# Recognizing an acidic surface on an SMI1/KNR4 family protein

A surface rich in carboxylates poses a problem of compensation: each charged group that a binder covers loses water and needs a partner in return. The site studied here, on an SMI1/KNR4 family protein from Pseudomonadota, mixed such groups with nonpolar side chains and glycine-containing loops. All structures and binding effects described below were computed, and none was measured.

Target sequence: MLALQAPAAIAQRLWPGSTWPAVVPGLMPGHGLPTTEIAGDFVLLDHLAAAQETWGRDAPLAMLGQDWWVFACSGTGDAWLLSRDQQQAVAFLDHGAGPDALPQPLGIDAGQWLQLADLMAQLEAAQDQGLDQGQDVVLQALALMEQLTPGLSAHYPYTLA

Starting minibinder, 88 residues: GRFTDEDVRELKERVEEALEEDRYEEIALEILRVFEKYRQKRAALSIMRLLFQIARHDDDPEIRERARRAIDMLKDDVPELFPEKKGQ

Backbone model:
Amino acid sequence: MLALQAPAAIAQRLWPGSTWPAVVPGLMPGHGLPTTEIAGDFVLLDHLAAAQETWGRDAPLAMLGQDWWVFACSGTGDAWLLSRDQQQAVAFLDHGAGPDALPQPLGIDAGQWLQLADLMAQLEAAQDQGLDQGQDVVLQALALMEQLTPGLSAHYPYTLA
Amino acid sequence: GRFTDEDVRELKERVEEALEEDRYEEIALEILRVFEKYRQKRAALSIMRLLFQIARHDDDPEIRERARRAIDMLKDDVPELFPEKKGQ
Repeated sequence: MLALQAPAAIAQRLWPGSTWPAVVPGLMPGHGLPTTEIAGDFVLLDHLAAAQETWGRDAPLAMLGQDWWVFACSGTGDAWLLSRDQQQAVAFLDHGAGPDALPQPLGIDAGQWLQLADLMAQLEAAQDQGLDQGQDVVLQALALMEQLTPGLSAHYPYTLA
Repeated sequence: GRFTDEDVRELKERVEEALEEDRYEEIALEILRVFEKYRQKRAALSIMRLLFQIARHDDDPEIRERARRAIDMLKDDVPELFPEKKGQ
């Protein structure tokens, strides 16, 4: 049975003794969390890795450093972006969409991103354990995305298998 | 049997060795073996993330190109590790 968890509970499990910051740290010395593989497509980046993805040699967009920070990545090289404004909005950037690609807003903030990452970790664990719920587990995940915020299942960038 | 964190570390070391020795086809085979034998998509994606990091950020451009070729071979051999994206 999949279930949404509160961001603080997820953070306590992943980083005991730390708090999930009001601003996802990745880019600030002394405030960053370690690189953490939460799920296959949800890897929080530490400060140095996030900086390299945002301003490094192969940064996917020339304007990223001004409007967006890369704070996380997928297992296949896509980027999760955090807006620089006060809303902490999350967007997705497809590494394969070319130099004209635009960030795809998801309508969630960083805390909700953490909840989504944990949900996908739960889905992966169920599938890895051979619990053959087939499409039922996928349908649960999609329903929980909608519970997290309306429209998220439609905006989620990947087709669930 | 599950693929452990130590198994992932050992496989990452072999991947780095193979890239330096221009054996990138072996990397694709190792990831395929992990996926087929253990049916653990997350473990396979953890190793693939290493390839993507090398392809983007290694200081040696030849090593970056070798990593890209290994990724391309994986797209052909194990397309299910590269989830379909909406709006493509």

The binder met the target mainly through its third helix and its C-terminal loop. Each design was made from, and compared with, the best one so far, called the reference.

## Arginine 49 to isoleucine

Changing arginine 49 to isoleucine was predicted to leave the binder about as potent at binding as the start, which remained the reference. Arg49 had formed a salt bridge with target Glu37. Isoleucine gave that up but still lay against target Glu37, Val43 and Gly75, suggesting that the charge was dispensable.

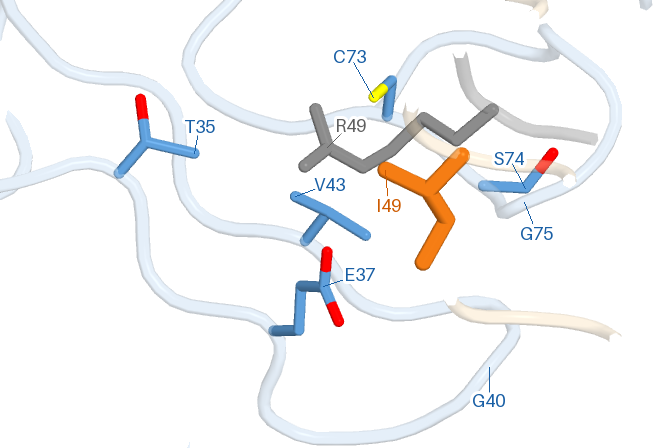
Binder arginine 49 to isoleucine, with the old side chain in gray, the new in orange, and target residues including Glu37, Val43 and Gly75 in blue. Each close-up shows one of several predicted models, with close polar atoms joined by dashes; a bond that most other predictions lack is treated as absent in the text.

## Arginine 49 to phenylalanine

The arginine 49 to phenylalanine mutation boosted predicted affinity and was carried forward. The ring exchanged the salt bridge to Glu37 for packing against the target's Thr35, Val43 and Leu45. Covering this largely nonpolar patch plausibly outweighed that loss and others, including the salt bridge from binder Arg2 to target Asp128.

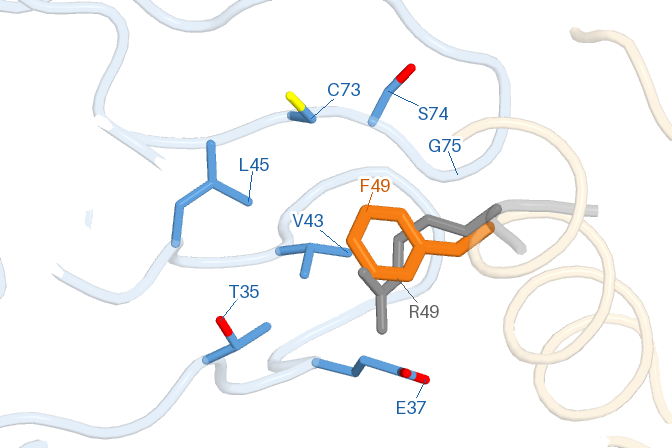
Binder arginine 49 to phenylalanine, near target Thr35, Glu37, Val43 and Leu45.

## Phenylalanine 49 to asparagine

The phenylalanine 49 to asparagine variant was compared with the reference, and its modelled binding was judged worse. The small amide lost the ring's contacts with target Thr35 and Leu45 and only grazed Val43 and its surroundings, consistent with a need for nonpolar bulk. Phe49 stayed.

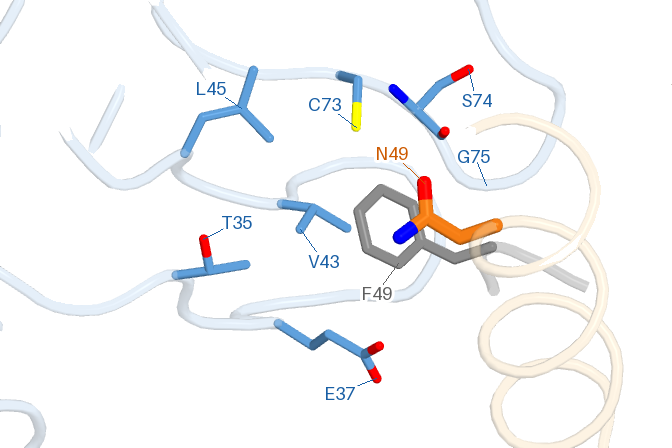
Binder phenylalanine 49 to asparagine, near target Thr35, Val43, Leu45 and Gly75.

## Glutamine 40 to histidine and glutamine 88 to lysine

Taken together, glutamine 40 to histidine and glutamine 88 to lysine were expected to loosen binding, and neither was kept. His40 rested against target Asp128, which glutamine had only brushed. Lys88 found no stable partner, whereas Gln88 had faintly touched target Asp94. The loss could not be assigned to either mutation.

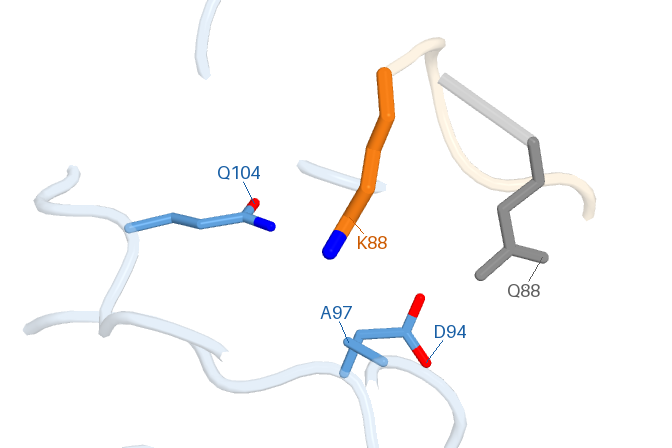
Binder glutamine 88 to lysine, with the old binder overlaid on the new pose, near target Asp94, Ala97 and Gln104.

## Serine 46 to histidine

Once serine 46 was changed to histidine, the binder was predicted to bind far more loosely. Ser46 had made a hydrogen bond to target Glu37, while the variant could not be placed reliably on the target. The ring may have been too large, although no dependable contacts were available to show this. Serine was retained.

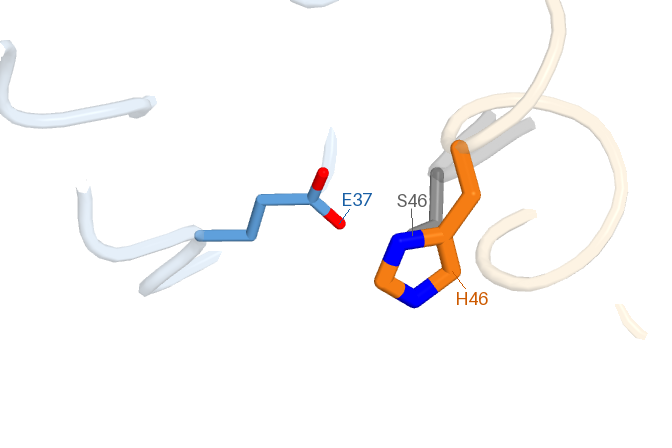
Binder serine 46 to histidine, with target Glu37.

## Phenylalanine 49 to arginine and proline 83 to tyrosine

The computed effect of phenylalanine 49 to arginine with proline 83 to tyrosine was a reduction in binding, so the reference stood. Arg49 regained its salt bridge to target Glu37 but left Thr35 and Leu45. Tyr83, like proline, lay against target Tyr158. The earlier comparison at position 49 implicated arginine, leaving tyrosine's share unknown.

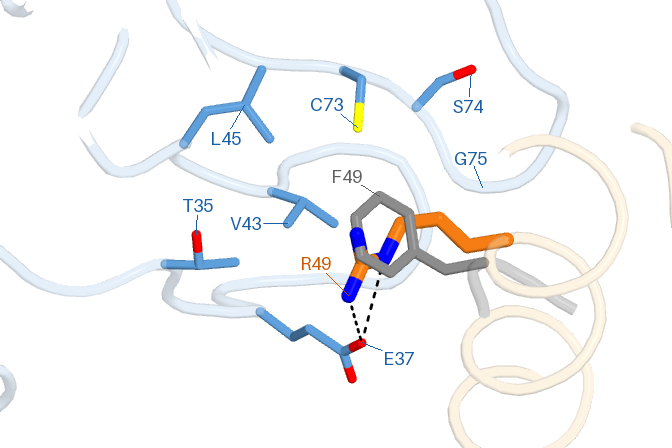
Binder phenylalanine 49 to arginine, near target Thr35, Glu37, Val43 and Leu45.

## Phenylalanine 82 to glutamine

Changing phenylalanine 82 to glutamine left the modelled binder about equally potent at binding, and the mutation was not adopted. Packing against target Thr76 faded to a light touch, while binder Phe49 gained a backbone hydrogen bond with target Gly75. An aromatic ring at position 82 therefore appeared unnecessary.

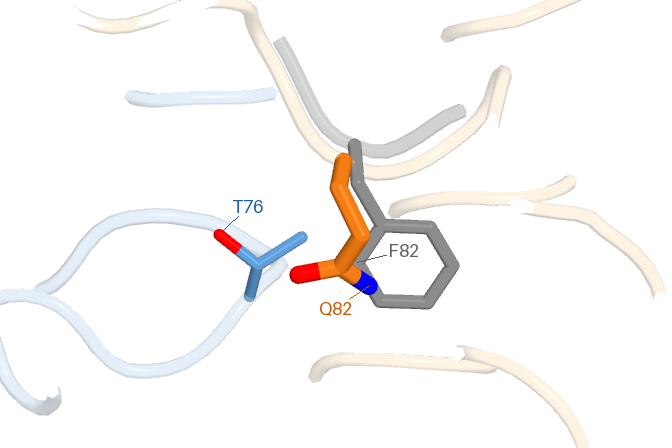
Binder phenylalanine 82 to glutamine, beside target Thr76.

## Glutamine 40 to tyrosine

The glutamine 40 to tyrosine mutation compromised predicted affinity and was dropped. Like histidine before it, tyrosine turned a glancing contact with target Asp128 into packing. Covering a carboxylate without supplying a polar partner may have cost more than the added contact returned.

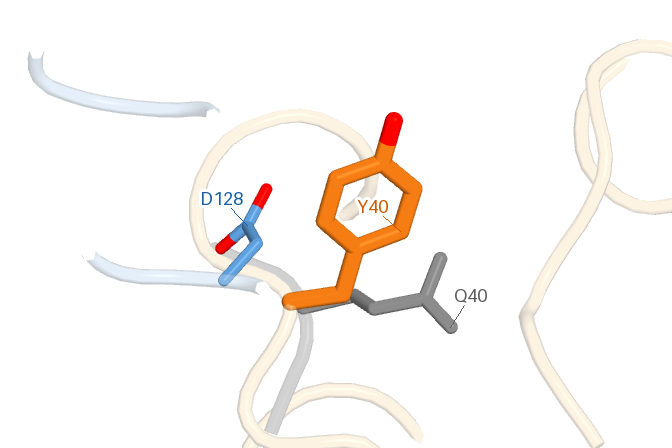
Binder glutamine 40 to tyrosine, beside target Asp128.

## Glutamine 53 to arginine

The glutamine 53 to arginine variant was assessed against the reference, and its predicted binding was judged better. Glutamine had scarcely reached target Glu53. The longer, cationic arginine formed a salt bridge with it, hydrogen-bonded to target Gln52 and lay against target Ala49. This design became the reference.

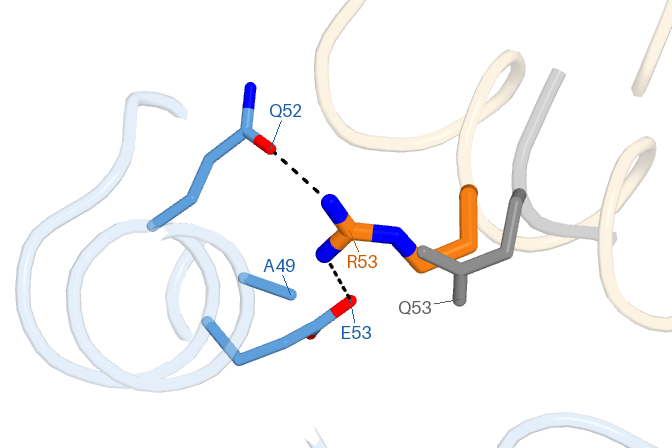
Binder glutamine 53 to arginine, near target Ala49, Gln52 and Glu53.

## Glutamate 10 to arginine and phenylalanine 82 to leucine

Taken as a pair, glutamate 10 to arginine and phenylalanine 82 to leucine were expected to tighten binding, and both were carried forward. Leu82 preserved the packing against target Thr76, and neighbouring Pro83 now also met target Asp41 and Thr76. Position 10 made no lasting contact before or after, though its charge reversal might have suited an acidic target at a distance. Neither mutation could be credited alone.

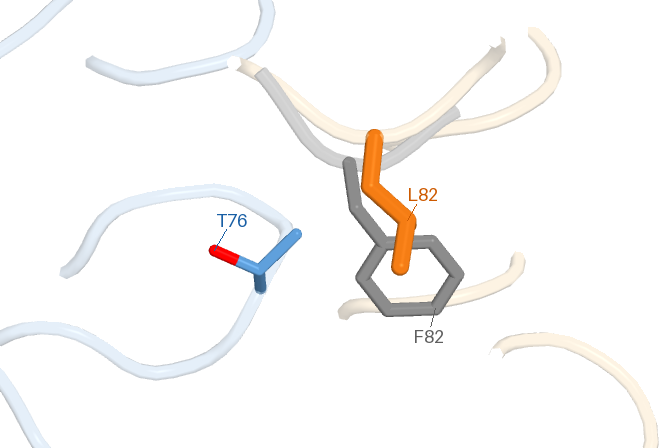
Binder phenylalanine 82 to leucine, beside target Thr76.

## Methionine 48 to leucine

With methionine 48 changed to leucine, the modelled binder bound far more loosely, so methionine stayed. Met48 had only skimmed target Gly75, and leucine skimmed Gly75 and Thr76. These contacts did not explain so large a loss. Possibly the branched side chain disturbed the binder's own packing.

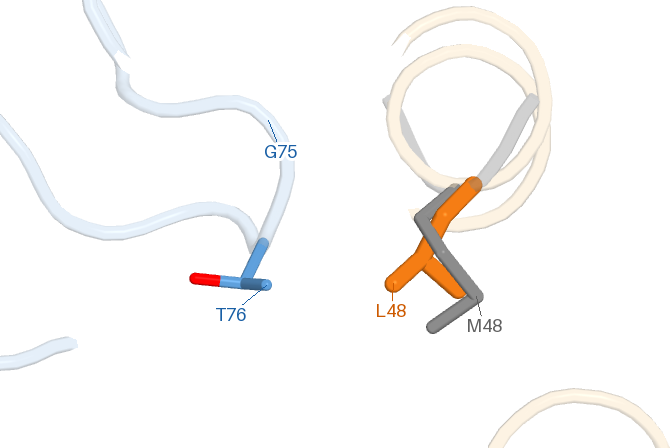
Binder methionine 48 to leucine, near target Gly75 and Thr76.

## Arginine 56 to leucine

The predicted effect of arginine 56 to leucine was a large reduction in binding. Arg56 had formed a salt bridge with target Glu53 and hydrogen bonds with target Arg57 and the backbone of Gly77. Leucine made none of these, and binder Arg53 also lost its hold on target Ala49 and Gln52. Arg56, which seemed to support a wider polar network, was retained.

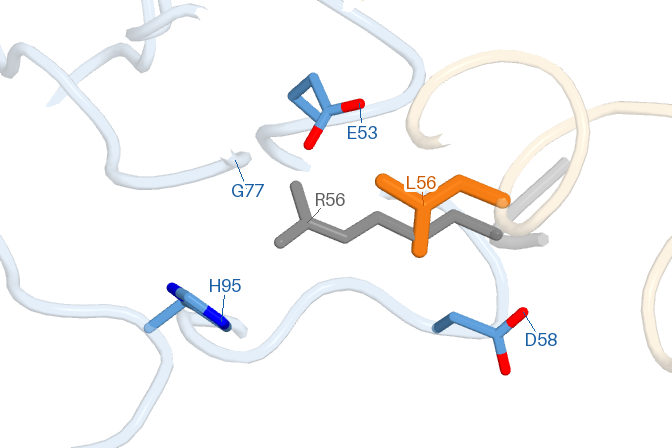
Binder arginine 56 to leucine, near target Glu53, Asp58, Gly77 and His95.

## Arginine 53 to glutamine

Returning arginine 53 to glutamine was predicted to render the binder far less potent at binding. The salt bridge to target Glu53 and the contacts with Gln52 and Ala49 gave way to faint touches on Glu53 and Cys73. This agreed with the earlier gain from arginine, which stayed.

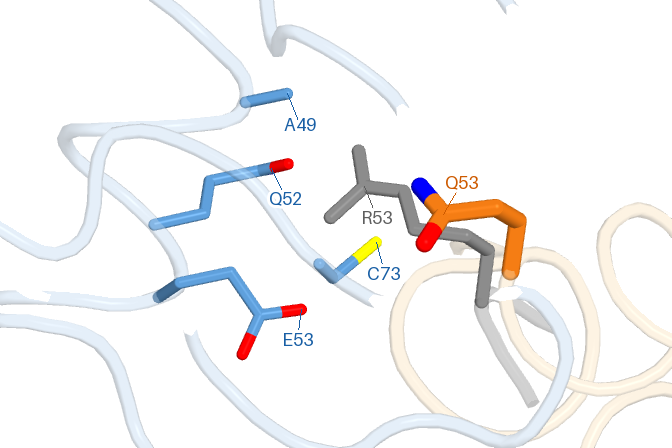
Binder arginine 53 to glutamine, near target Ala49, Gln52, Glu53 and Cys73.

## Serine 46 to threonine

The serine 46 to threonine mutation severely compromised computed affinity and was rejected. Threonine kept the hydrogen bond to target Glu37 and added packing against it, so no missing contact accounted for the result. Considered alongside histidine, it suggested a position with too little room even for an extra methyl group.

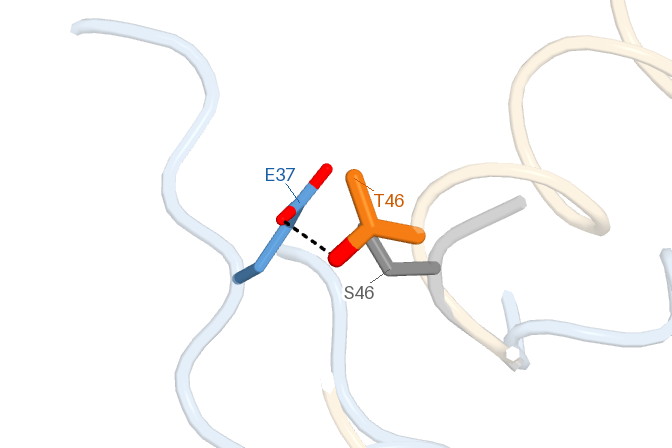
Binder serine 46 to threonine, beside target Glu37.

## Proline 83 to serine

The proline 83 to serine variant was judged better in predicted binding and became the reference. Serine remained against target Tyr158, gave up Thr76, and replaced packing against Asp41 with a hydrogen bond, which proline could not donate. Farther away, binder Gln40 and Lys41 engaged target Asp128, and binder Arg42 settled against target Glu124, so the benefit may have extended beyond the loop.

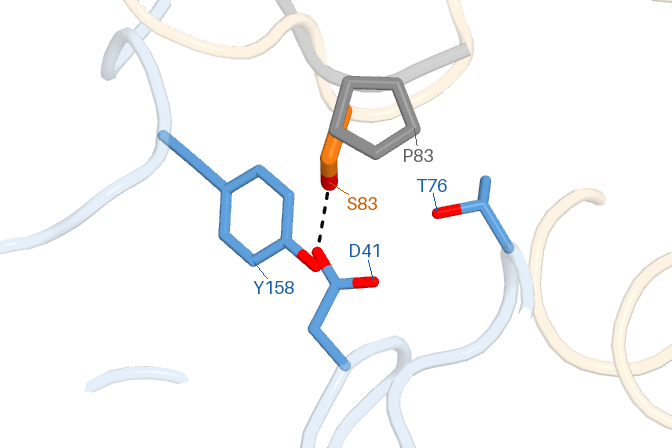
Binder proline 83 to serine, near target Asp41, Thr76 and Tyr158.

## Arginine 53 to glutamine in the Ser83 background

Taken alone, arginine 53 to glutamine was now expected to leave binding about as tight as in the reference, which stayed unchanged. Arginine's salt bridge and its contacts with target Ala49 and Gln52 disappeared again, but this time glutamine hydrogen-bonded to target Glu53. That bond may have compensated, illustrating how a mutation's cost can depend on its background.

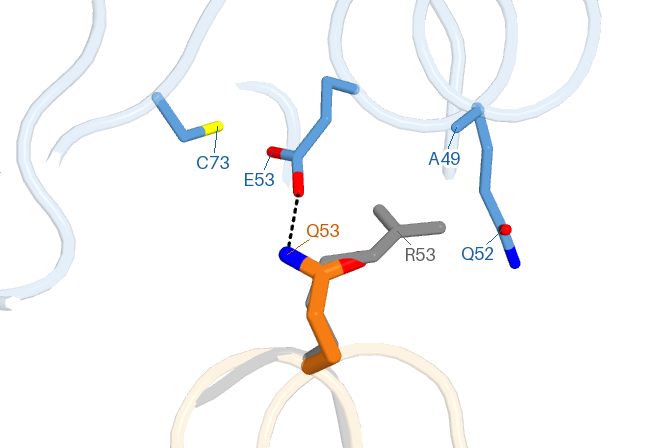
Binder arginine 53 to glutamine, with target Ala49, Gln52, Glu53 and Cys73.

## Arginine 53 to glutamine and leucine 82 to phenylalanine

Once arginine 53 to glutamine was combined with leucine 82 to phenylalanine, predicted binding became far looser, and the pair was discarded. Gln53 hardly reached target Glu53, while Phe82 pressed against target Thr76, which leucine by then only brushed. The recently gained contacts with target Asp128 and Glu124 vanished. Comparison with the preceding design implicated phenylalanine, at least alongside Gln53, perhaps because its bulk shifted the binder.

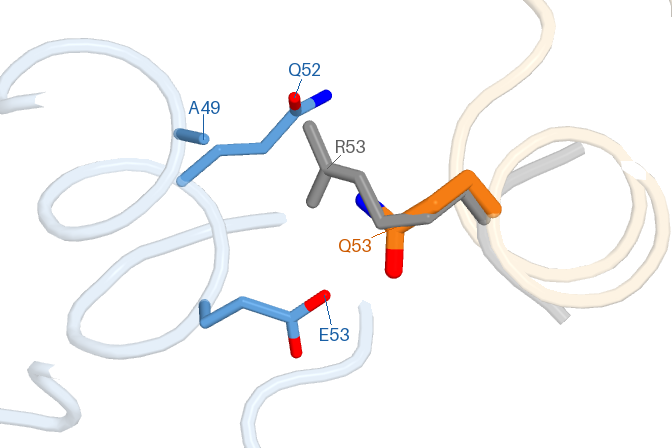
Binder arginine 53 to glutamine, near target Ala49, Gln52 and Glu53.

## The resulting binder and the preferences of the site

The best design overall was the one that introduced proline 83 to serine. It also carried glutamate 10 to arginine, arginine 49 to phenylalanine, glutamine 53 to arginine and phenylalanine 82 to leucine. Its predicted binding was far better than that of the start, and its interface was modelled with confidence.

Final sequence: GRFTDEDVRRLKERVEEALEEDRYEEIALEILRVFEKYRQKRAALSIMFLLFRIARHDDDPEIRERARRAIDMLKDDVPELLSEKKGQ

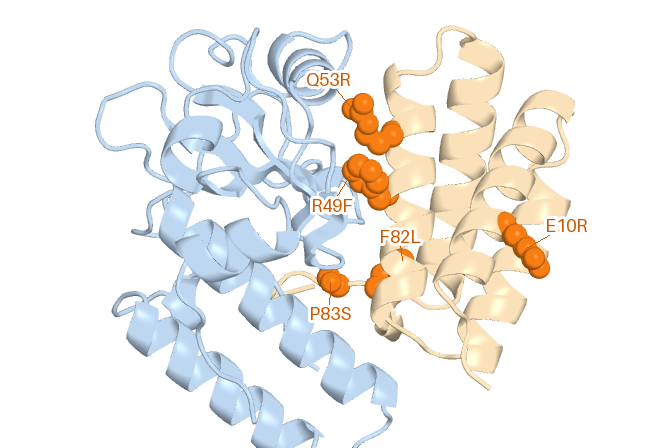
The whole final complex, with the target in pale blue, the binder in pale orange, and side chains that differ from the start as orange spheres.

Along the binder's third helix, the predictions favored phenylalanine at position 49 over the target's Val43 and Leu45, a small serine at 46 facing target Glu37, and arginines at 53 and 56 around target Glu53. Glutamine sufficed at 53 only when it hydrogen-bonded to that carboxylate. Methionine was preferred to leucine at 48 despite scant contact.

In the C-terminal loop, they favored serine at 83 as a partner for target Asp41, and leucine at 82, which arrived together with arginine at 10. Binder Arg42, Glu84, Lys85 and Lys86 also carried the interface through salt bridges or hydrogen bonds to the target's backbone, but were never varied.

The predictions argued against enlarging Ser46, replacing Met48 or Arg56 with leucine, putting a small polar residue at 49, or laying a ring at 40 against target Asp128. On the whole, they favored an aromatic ring where the target was nonpolar, and a cation or a well-fitting hydrogen-bond donor where it presented a carboxylate.